Edits to an antibody Fv against a Glaciimonas NTP pyrophosphatase

The target was a putative house-cleaning NTP pyrophosphatase of the Maf/HAM1 superfamily from Glaciimonas, or possibly one domain of it.

Target sequence: MNDTQNLPPLPDRLSVDPRSPYHNAAIFEHHVGIKLNDKERFDVEEYCISEGWIKVAAGKALDRNGNPLMTKVKGTVEAFYR

Starting design: VH: QVQLQESGPGLVKPSETLSLTCTVSGGSLSSDEQSWGWIRQPPGKGLEWIGSIYYTGVTYYNPSLKSRVTISVDTSKNQFSLKMNSMTAADTAVYYCARLGDDDDDPDTIDLDAYFEYWGQGTLVTVSS VL: QSALTQPPSVSGAPGQRVAISCTGSSANIGAGNDVHWYQQLPRTAPKLLIYGNNKRASGVPDRFSGSQSGTSASLVITGLQPEDEADYFCQSFDGDDLRVVFGTGTKVTVL

Predicted structure:
């Protein structure tokens, strides 16, 4: 049971990128942790629990639109507040 | 009709650096949308992934080999290469180059869940003192 | 290092059915990563047989089929032919180590 009176529910999909449709600034007023396969990760740019993946930056590389290129890593994703 | 051919020395001394080149021929060749890999097989044993280089230039390496492996592409020659430092007898194997398959649902995202669609014939590298 | 587990060998008479298991973990097959299969005839390079769990590569007969469930996958050969005598390897991706992993290999013998 989480304390929903002080914390917005963590969504199925969330991005740290303010330009993403999956960004939620209210959530980032808090510290969010991510586990992939029960191991905490600190390099996560985006996650999706139902699809079972995280995205991490692929070094300094850029995609066709000039945004950071992402690498998708599949697994069991858990998001939590610290 | 893509064809891959490994080339390089068949014999390497211990502690020396292995350099292999994979020459790509046939069809329309481009580094823009193509990704490549190196796999090895010790004689009579199973397959071991060495590393892959994606069309963006991003590389991923087998963690057990990462400290001594470099993969690079030379698009002007339609070639990609493997450099492996500090060779030992345990590195004796047939070395294969391969092209990764096209299975990216999001073209702006690297998906590491790829298969090896085309393989070279392999080249035996023996490390002998 | 870590490899997907396969039986060392299976055998069958011509026309029979054989199945090859490929067992992984929650970090690879169980994470939803695809399983791919390769056939390696004696003294040749591996050849793609099945990709994406169950899709046949170009030119592969429909007597070869693949499936995946949980942390395991299976390659099935029906109507076994003498030319199917080869080594078979599965492959997936392990997200814990960011590593492509191959199976230990299975020798298929046609009796």
């Amino acid at each position: 049971m989480n304390d929903t009176q002080n914390l917005p529910p963590l969504p199925d999909r969330l991005s740290v990128d303010p330009r993403s449709p999956y960004h939620n600034a209210a959530i980032f007023e808090h510290h969010v942790g991510i586990k992939l396969n029960d191991k905490e990760r600190f390099d996560v740019e985006e996650y999706c629990i139902s699809e079972g993946w995280i995205k991490v930056a692929a070094g300094k590389a850029l995609d066709r639109n000039g945004n950071p290129l992402m690498t998708k890593v599949k697994g069991t994703v858990e998001a939590f507040y610290r | 009709q893509v064809q891959l051919q490994e080339s390089g020395p068949g014999l390497v001394k211990p502690s020396e650096t292995l350099s292999l080149t994979c020459t790509v021929s046939g069809g329309s060749l481009s580094s823009d949308e193509q990704s490549w890999g190196w796999i090895r097989q010790p004689p009579g044993k199973g397959l071991e992934w060495i590393g892959s280089i994606y069309y963006t230039g991003v590389t991923y390496y087998n963690p057990s080999l990462k400290s001594r492996v470099t993969i690079s592409v030379d698009t002007s020659k339609n070639q990609f290469s493997l450099k492996m430092n500090s060779m030992t007898a345990a590195d004796t194997a047939v070395y294969y180059c391969a092209r990764l398959g096209d299975d990216d649902d999001d073209p702006d995202t690297i998906d590491l869940d790829a298969y090896f669609e085309y393989w070279g014939q392999g080249t035996l590298v023996t490390v002998s003192s | 290092q870590s490899a997907l587990t396969q039986p060392p060998s299976v055998s069958g008479a011509p026309g029979q059915r054989v199945a090859i298991s490929c067992t992984g973990s929650s970090a690879n097959i169980g994470a939803g990563n695809d399983v791919h299969w390769y056939q390696q005839l004696p003294r040749t390079a591996p050849k793609l047989l099945i990709y994406g769990n169950n899709k046949r590569a170009s030119g592969v007969p429909d007597r070869f089929s693949g499936s995946q469930s949980g942390t395991s996958a299976s390659l099935v050969i029906t109507g076994l032919q003498p030319e199917d005598e080869a080594d078979y390897f599965c492959q997936s991706f392990d997200g814990d180590d960011l590593r492509v992993v191959f199976g230990t290999g299975t020798k298929v013998t046609v009796l």

All structures were computed predictions, and outcomes were calculated from their interfaces rather than measured. Numbering is sequential along each chain. Binder residues are marked VH or VL, and unmarked residues belong to the target.

The starting design laid its CDR-H3 along the target strand running from Met70 to Lys74, with VH Ile110 making backbone hydrogen bonds to Met70 and Lys72. VH Tyr60 and VH Leu112 met Thr71, while VL Leu98 rested on Val73. Salt bridges surrounded this core, joining VH Glu33 and VH Asp108 to Arg64, VH Asp106 to Lys55, and VH Asp113 to Lys74.

1. The first trial changed VH glutamate 33 to aspartate, VH aspartate 106 to glutamate, VH aspartate 108 to serine and VL glycine 95 to aspartate. The three acids had paired with Arg64 or Lys55, and the glycine had grazed Leu36, Arg41 and Val73. As predicted here, the set was a loss for binding, and the starting design stayed. No reliable pose emerged, so contacts could not explain the loss.

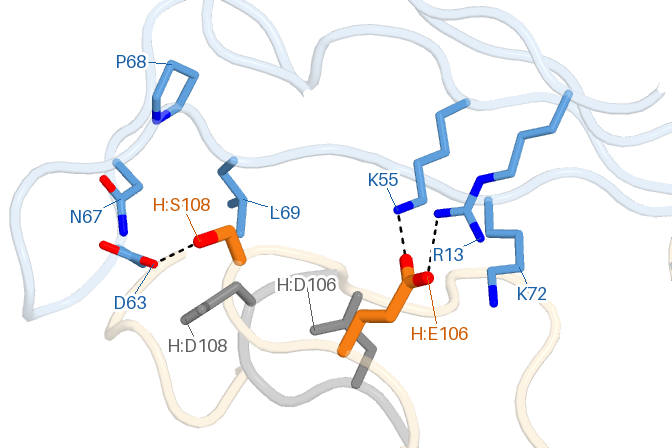
VH aspartate 108 to serine and VH aspartate 106 to glutamate near Lys55, Asp63 and Lys72, with old side chains gray, new ones orange and target residues blue. Here and below, any dashes link polar atoms that lie close in one sampled model; the description keeps to bonds found in a majority of the models.

2. VL glycine 95 to serine added a small hydroxyl-bearing side chain where there had been only glancing contact with Leu36, Arg41 and Val73. Versus the starting design, the variant was predicted to bind far better, and the edit was carried forward. The serine hydrogen-bonded to the backbone of Lys74, and VL Ala31 gained a backbone hydrogen bond with Gly75. Together these probably anchored VL at the end of the strand.

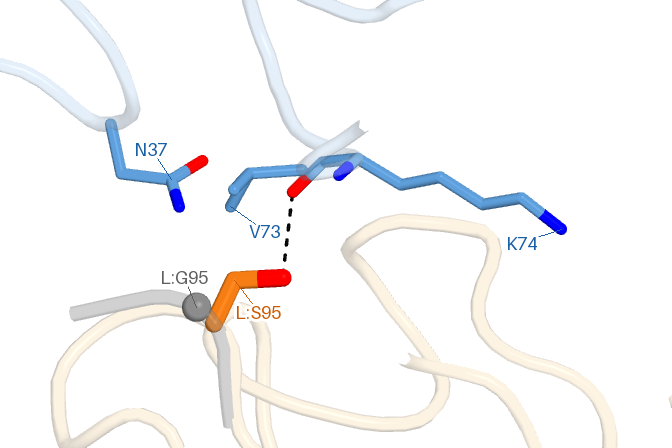
VL glycine 95 to serine, with Asn37, Val73 and Lys74.

3. VH tyrosine 60 to isoleucine was paired with VL aspartate 96 to threonine. The old residues had hydrogen-bonded to Thr71 and Asn37, respectively. The prediction flagged the pair as probably far looser than the best design so far. The variant could not be placed with confidence. Isoleucine cannot replace the tyrosine's hydrogen bond, but either edit might have been responsible.

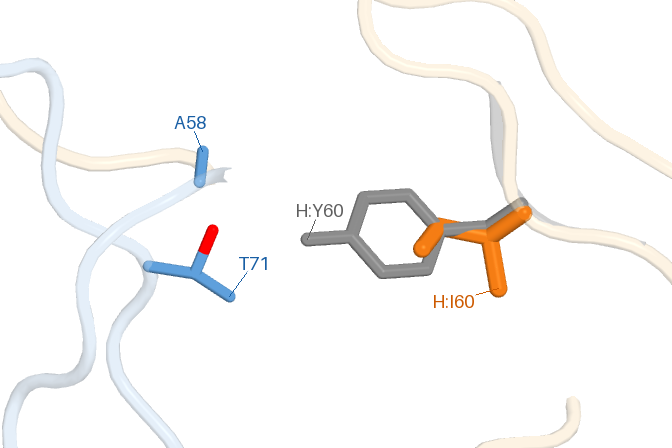
VH tyrosine 60 to isoleucine, laid onto the earlier design's pose beside Ala58 and Thr71.

4. VH isoleucine 110 to tyrosine altered the strand-pairing residue, whose side chain had lain against Leu69 and Thr71. The variant's computed affinity seemed lower than that of the best design so far. The backbone bonds survived, and VH Asp108 added one to Met70, but the ring lay against Ala58 and Leu69 and no longer against Thr71. A compact, branched side chain apparently fitted better.

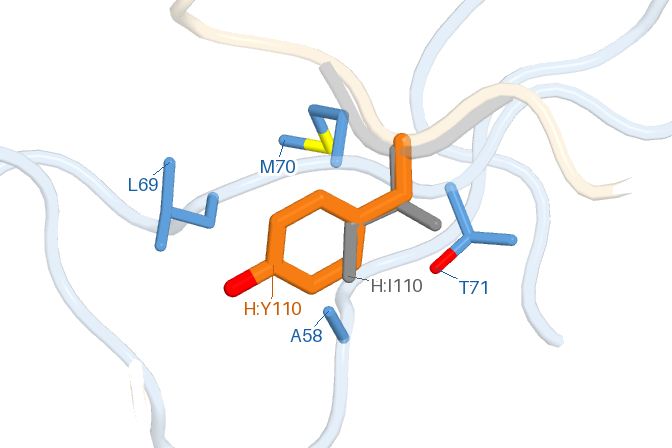
VH isoleucine 110 to tyrosine, with Ala58, Leu69, Met70 and Thr71.

5. This trial combined VH threonine 109 to valine, VH aspartate 113 to asparagine, VL asparagine 33 to glycine and VL serine 95 to leucine. The threonine had touched Met70, Thr71 and Lys72, and the other three had engaged Lys74. The combination read as a loss for predicted binding. Valine met Lys55, Met70 and Thr71, but the pose shifted and all three contacts with Lys74 vanished, plausibly loosening that end of the interface.

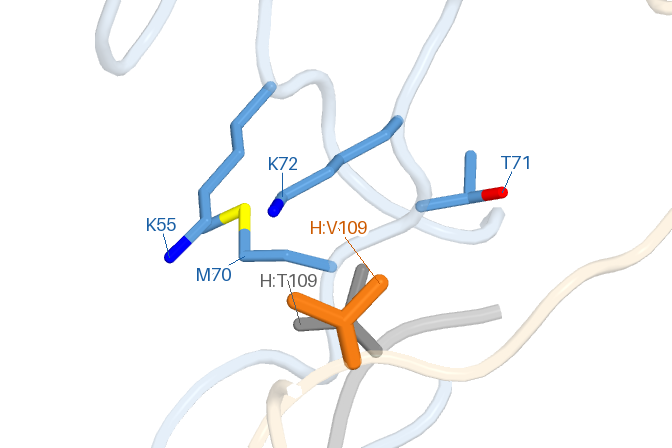
VH threonine 109 to valine, with Lys55, Met70, Thr71 and Lys72.

6. VH aspartate 105 to serine removed a charge that had only brushed Lys72. Against the best design so far, the variant was expected to bind about equally well, and it was not adopted. Serine made the same marginal contact, suggesting that the acid had contributed little.

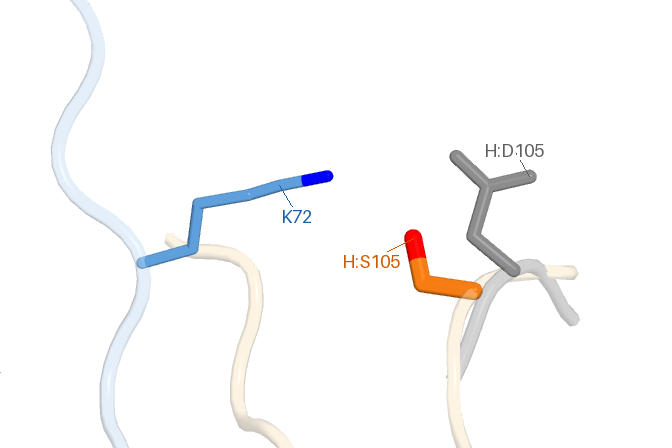
VH aspartate 105 to serine beside Lys72.

7. VH glutamate 33 to isoleucine came with VH leucine 112 to glutamate. The original glutamate had formed a salt bridge with Arg64, and the leucine had covered Thr71. The pair was flagged in modelling as probably much looser than the best design so far. Both new residues touched the same partners, but the salt bridge was gone. That loss, the cost of pressing a carboxylate against uncharged Thr71, or both may have mattered.

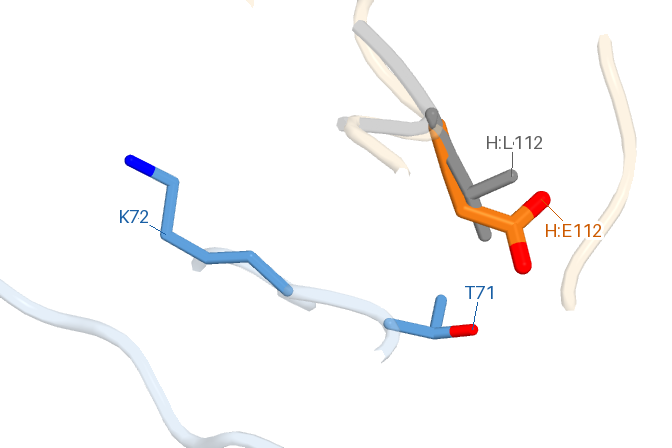
VH leucine 112 to glutamate, with Thr71 and Lys72.

8. The edits were VH tyrosine 60 to phenylalanine, VH leucine 112 to isoleucine, VL serine 95 to phenylalanine and VL leucine 98 to proline. The VH residues had contacted Thr71, and the VL residues the Lys74 backbone and Val73. Predicted affinity appeared far lower than that of the best design so far. No dependable pose was found. Removing two hydrogen-bonding hydroxyls was one possible cause, and constraining CDR-L3 with proline another.

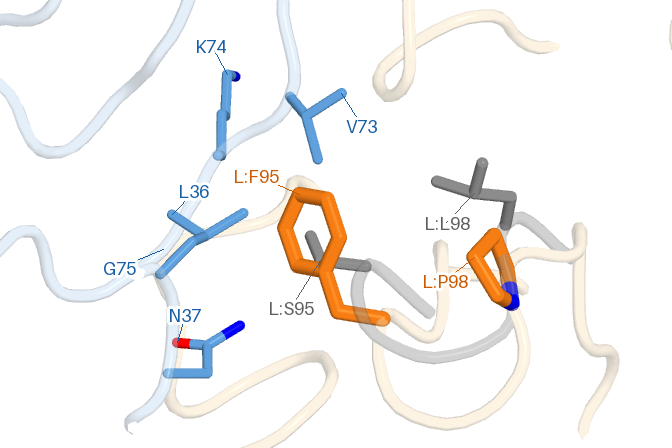
VL serine 95 to phenylalanine and VL leucine 98 to proline, laid onto the earlier design's pose near Asn37, Val73 and Lys74.

9. VH isoleucine 110 to valine joined VL alanine 31 to methionine, VL serine 95 to threonine and VL aspartate 96 to asparagine. The isoleucine had paired with the strand, and the others had hydrogen-bonded to Gly75, Lys74 and Asn37, respectively. Taken together, the edits were a large loss for modelled binding. The variant's placement was uncertain, leaving the cause unresolved, although three of the edits were chemically conservative.

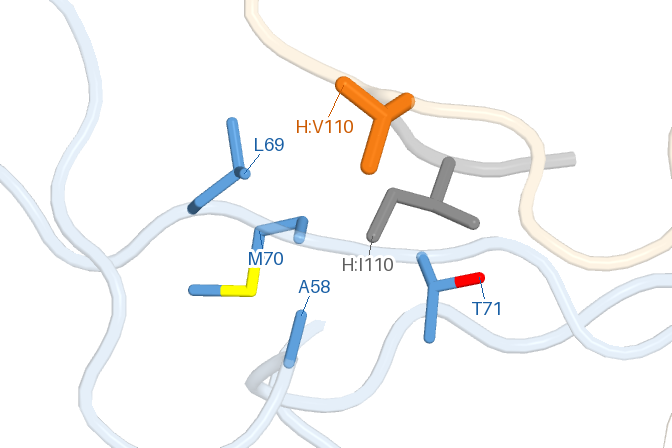
VH isoleucine 110 to valine, with Ala58, Leu69, Met70 and Thr71.

10. VH tyrosine 60 to asparagine exchanged the hydrogen-bond partner of Thr71 for another polar residue. Compared with the best design so far, the variant was predicted to bind worse. Asparagine kept no consistent contact with the target, probably because it was too short to span the distance the tyrosine had covered.

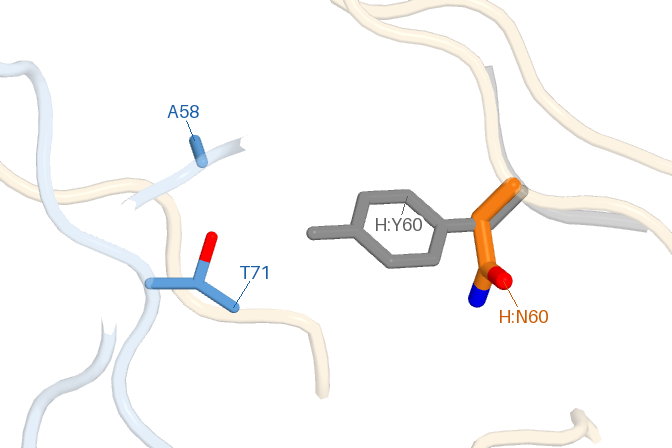
VH tyrosine 60 to asparagine, with Ala58 and Thr71.

11. VH leucine 112 to phenylalanine and VL serine 95 to alanine replaced residues that had touched Thr71 and the Lys74 backbone. The computation marked this variant as probably far looser than the best design so far. It settled into no trustworthy pose. The ring may have crowded Thr71, and alanine lacked the serine's hydroxyl, but the two effects could not be separated.

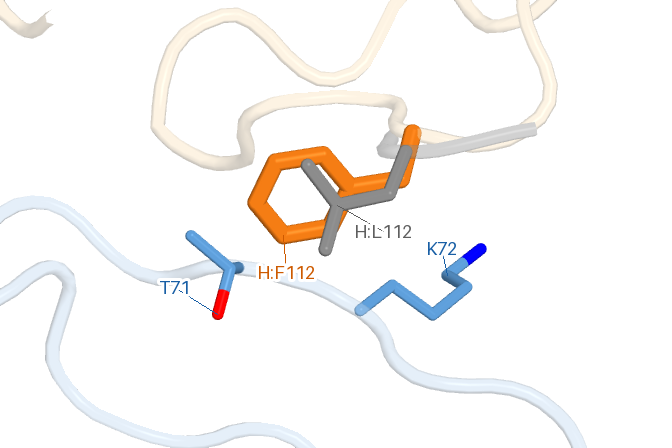
VH leucine 112 to phenylalanine, with Thr71 and Lys72.

12. VH aspartate 108 to leucine accompanied VL leucine 98 to phenylalanine. The aspartate had sat against the like-charged Asp63, and the leucine against Val73. Seemingly, the variant's modelled affinity was lower than that of the best design so far. VH Leu108 touched Asp63 and Asn67 and made a backbone bond with Met70, but VL Phe98 only skimmed Thr71 and Val73, and VH Ile110 left Leu69. Poorer packing may have outweighed any relief of charge repulsion.

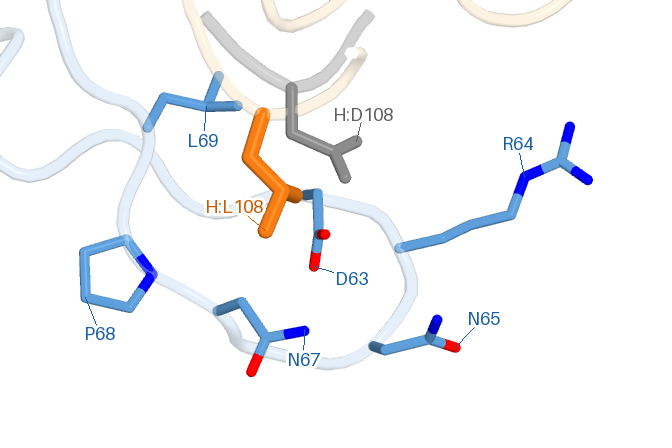
VH aspartate 108 to leucine, with Asp63, Arg64, Asn67 and Leu69.

13. VH glycine 57 to isoleucine was combined with VH threonine 109 to valine. The glycine had made no lasting contact, while the threonine had lain along Met70, Thr71 and Lys72. On the predicted evidence, the pair was a gain for binding, and both edits were kept. Isoleucine lightly touched Ala61 and Leu62, and valine leaned on Lys55, although VH Thr56 lost Leu69 and VH Asp106 lost its salt bridge. Added nonpolar surface may have helped, but the contacts did not clearly explain the gain.

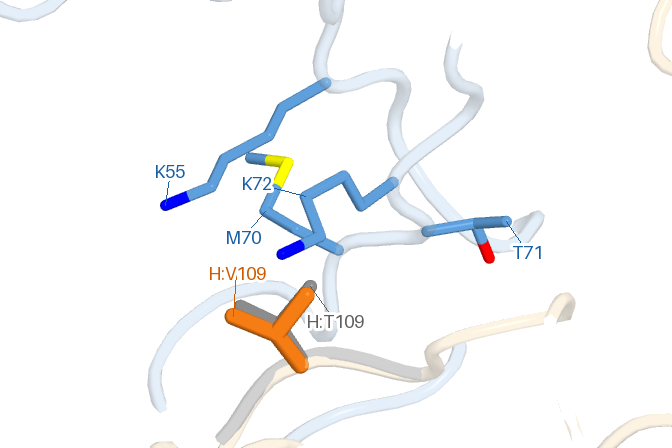
VH threonine 109 to valine, shown among Lys55, Met70, Thr71 and Lys72.

14. This trial changed VH proline 107 to isoleucine, VH aspartate 111 to leucine, VL glycine 32 to arginine and VL asparagine 33 to lysine. The proline had rested on Arg64, and the others had grazed Lys74, the aspartate also Lys72. Versus the best design so far, the variant was computed to bind far worse. Contacts with Lys74 grew closer, but the pose moved, breaking the hydrogen bonds from VH Tyr60 to Thr71 and VL Ala31 to Gly75. Added bulk and positive charge beside a lysine may have driven the shift.

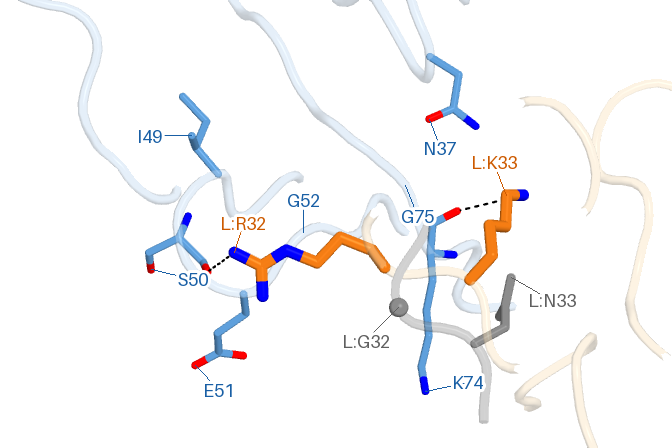
VL glycine 32 to arginine and VL asparagine 33 to lysine, with Glu51, Lys74 and Gly75.

15. The edits, all in VH, were leucine 29 to isoleucine, threonine 56 to glycine, aspartate 106 to glutamate and aspartate 108 to asparagine. Only VH Asp108 had held steady contacts, pairing with Arg64 while pressed against Asp63. The prediction flagged the set as probably tighter than the best design so far, and all four were carried forward. VH Glu106 bridged to Lys55 and Lys72, VH Asn108 lay against Asp63 and made a backbone bond with Met70, and the other two remained out of steady contact. Longer reach and less repulsion were plausible contributors, though neither was isolated, and the same glutamate had been part of the losing set in trial 1.

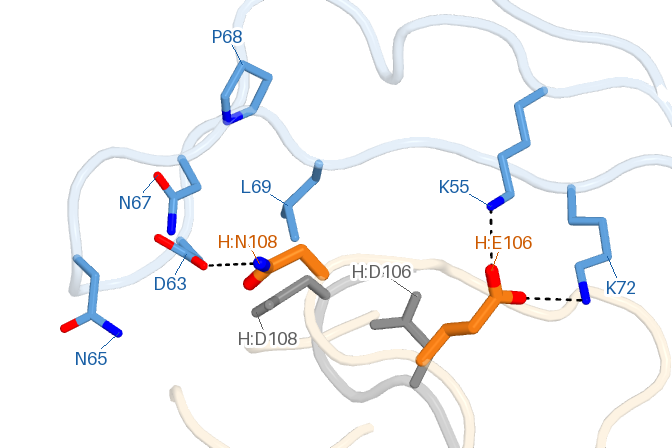
VH aspartate 108 to asparagine and VH aspartate 106 to glutamate, with Lys55, Asp63 and Lys72.

16. VH aspartate 32 to arginine reversed the charge of a CDR-H1 residue with no regular target contact. Predicted affinity seemed about the same as that of the best design so far, and the edit was not kept. The arginine lay against Arg64, while VH Glu33 lost its packing and salt bridge there, so the changes perhaps cancelled.

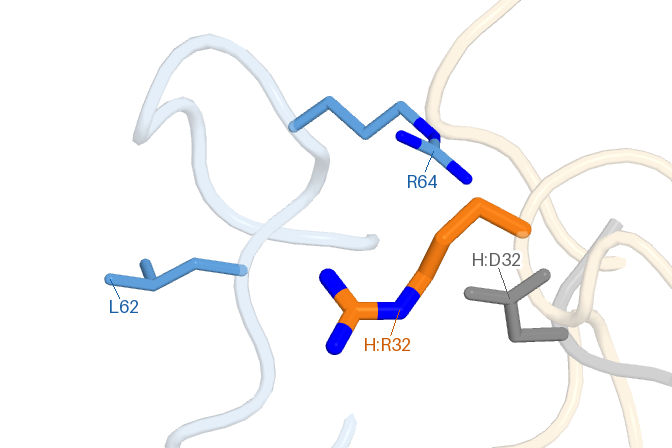
VH aspartate 32 to arginine, with Leu62 and Arg64.

The best design overall came from trial 15. It carried VL Ser95 together with VH Ile29, Gly56, Ile57, Glu106, Asn108 and Val109. Its interface was modelled with confidence, and it was predicted to bind far better than the starting design.

Final design: VH: QVQLQESGPGLVKPSETLSLTCTVSGGSISSDEQSWGWIRQPPGKGLEWIGSIYYGIVTYYNPSLKSRVTISVDTSKNQFSLKMNSMTAADTAVYYCARLGDDDDEPNVIDLDAYFEYWGQGTLVTVSS VL: QSALTQPPSVSGAPGQRVAISCTGSSANIGAGNDVHWYQQLPRTAPKLLIYGNNKRASGVPDRFSGSQSGTSASLVITGLQPEDEADYFCQSFDSDDLRVVFGTGTKVTVL

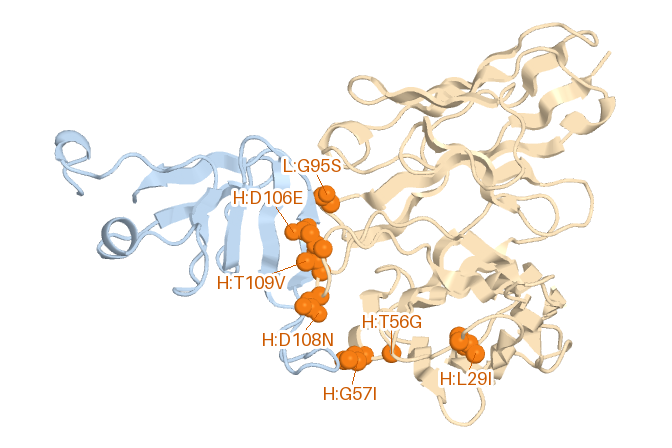
The whole final complex, with the target pale blue, the binder pale orange and side chains that differ from the start as orange spheres.

The predictions favored a binder that followed the target backbone from Met70 to Gly75, with hydrogen bonds from VH Ile110, VL Ser95 and VL Ala31. Single edits gave the clearest preferences: serine's small hydroxyl over glycine at VL 95, tyrosine's reach over asparagine at VH 60, and compact isoleucine over tyrosine at VH 110.

Combined edits and the final contacts suggested the rest, with less certainty. Leucines at VH 112 and VL 98 suited Thr71 and Val73, and aliphatic residues at VH 57 and VH 109 were favored as a pair. Acids answered the basic rim, with VH Glu33 at Arg64, VH Glu106 at Lys55 and Lys72, VH Asp111 at Lys72, VH Asp113 at Lys74 and VL Asp96 at Lys39, while a neutral amide at VH 108 suited Asp63. The predictions disfavored combinations that put aromatic bulk in place of those leucines, set a charge against Thr71, replaced VL Ser95 or crowded Lys74 with basic side chains.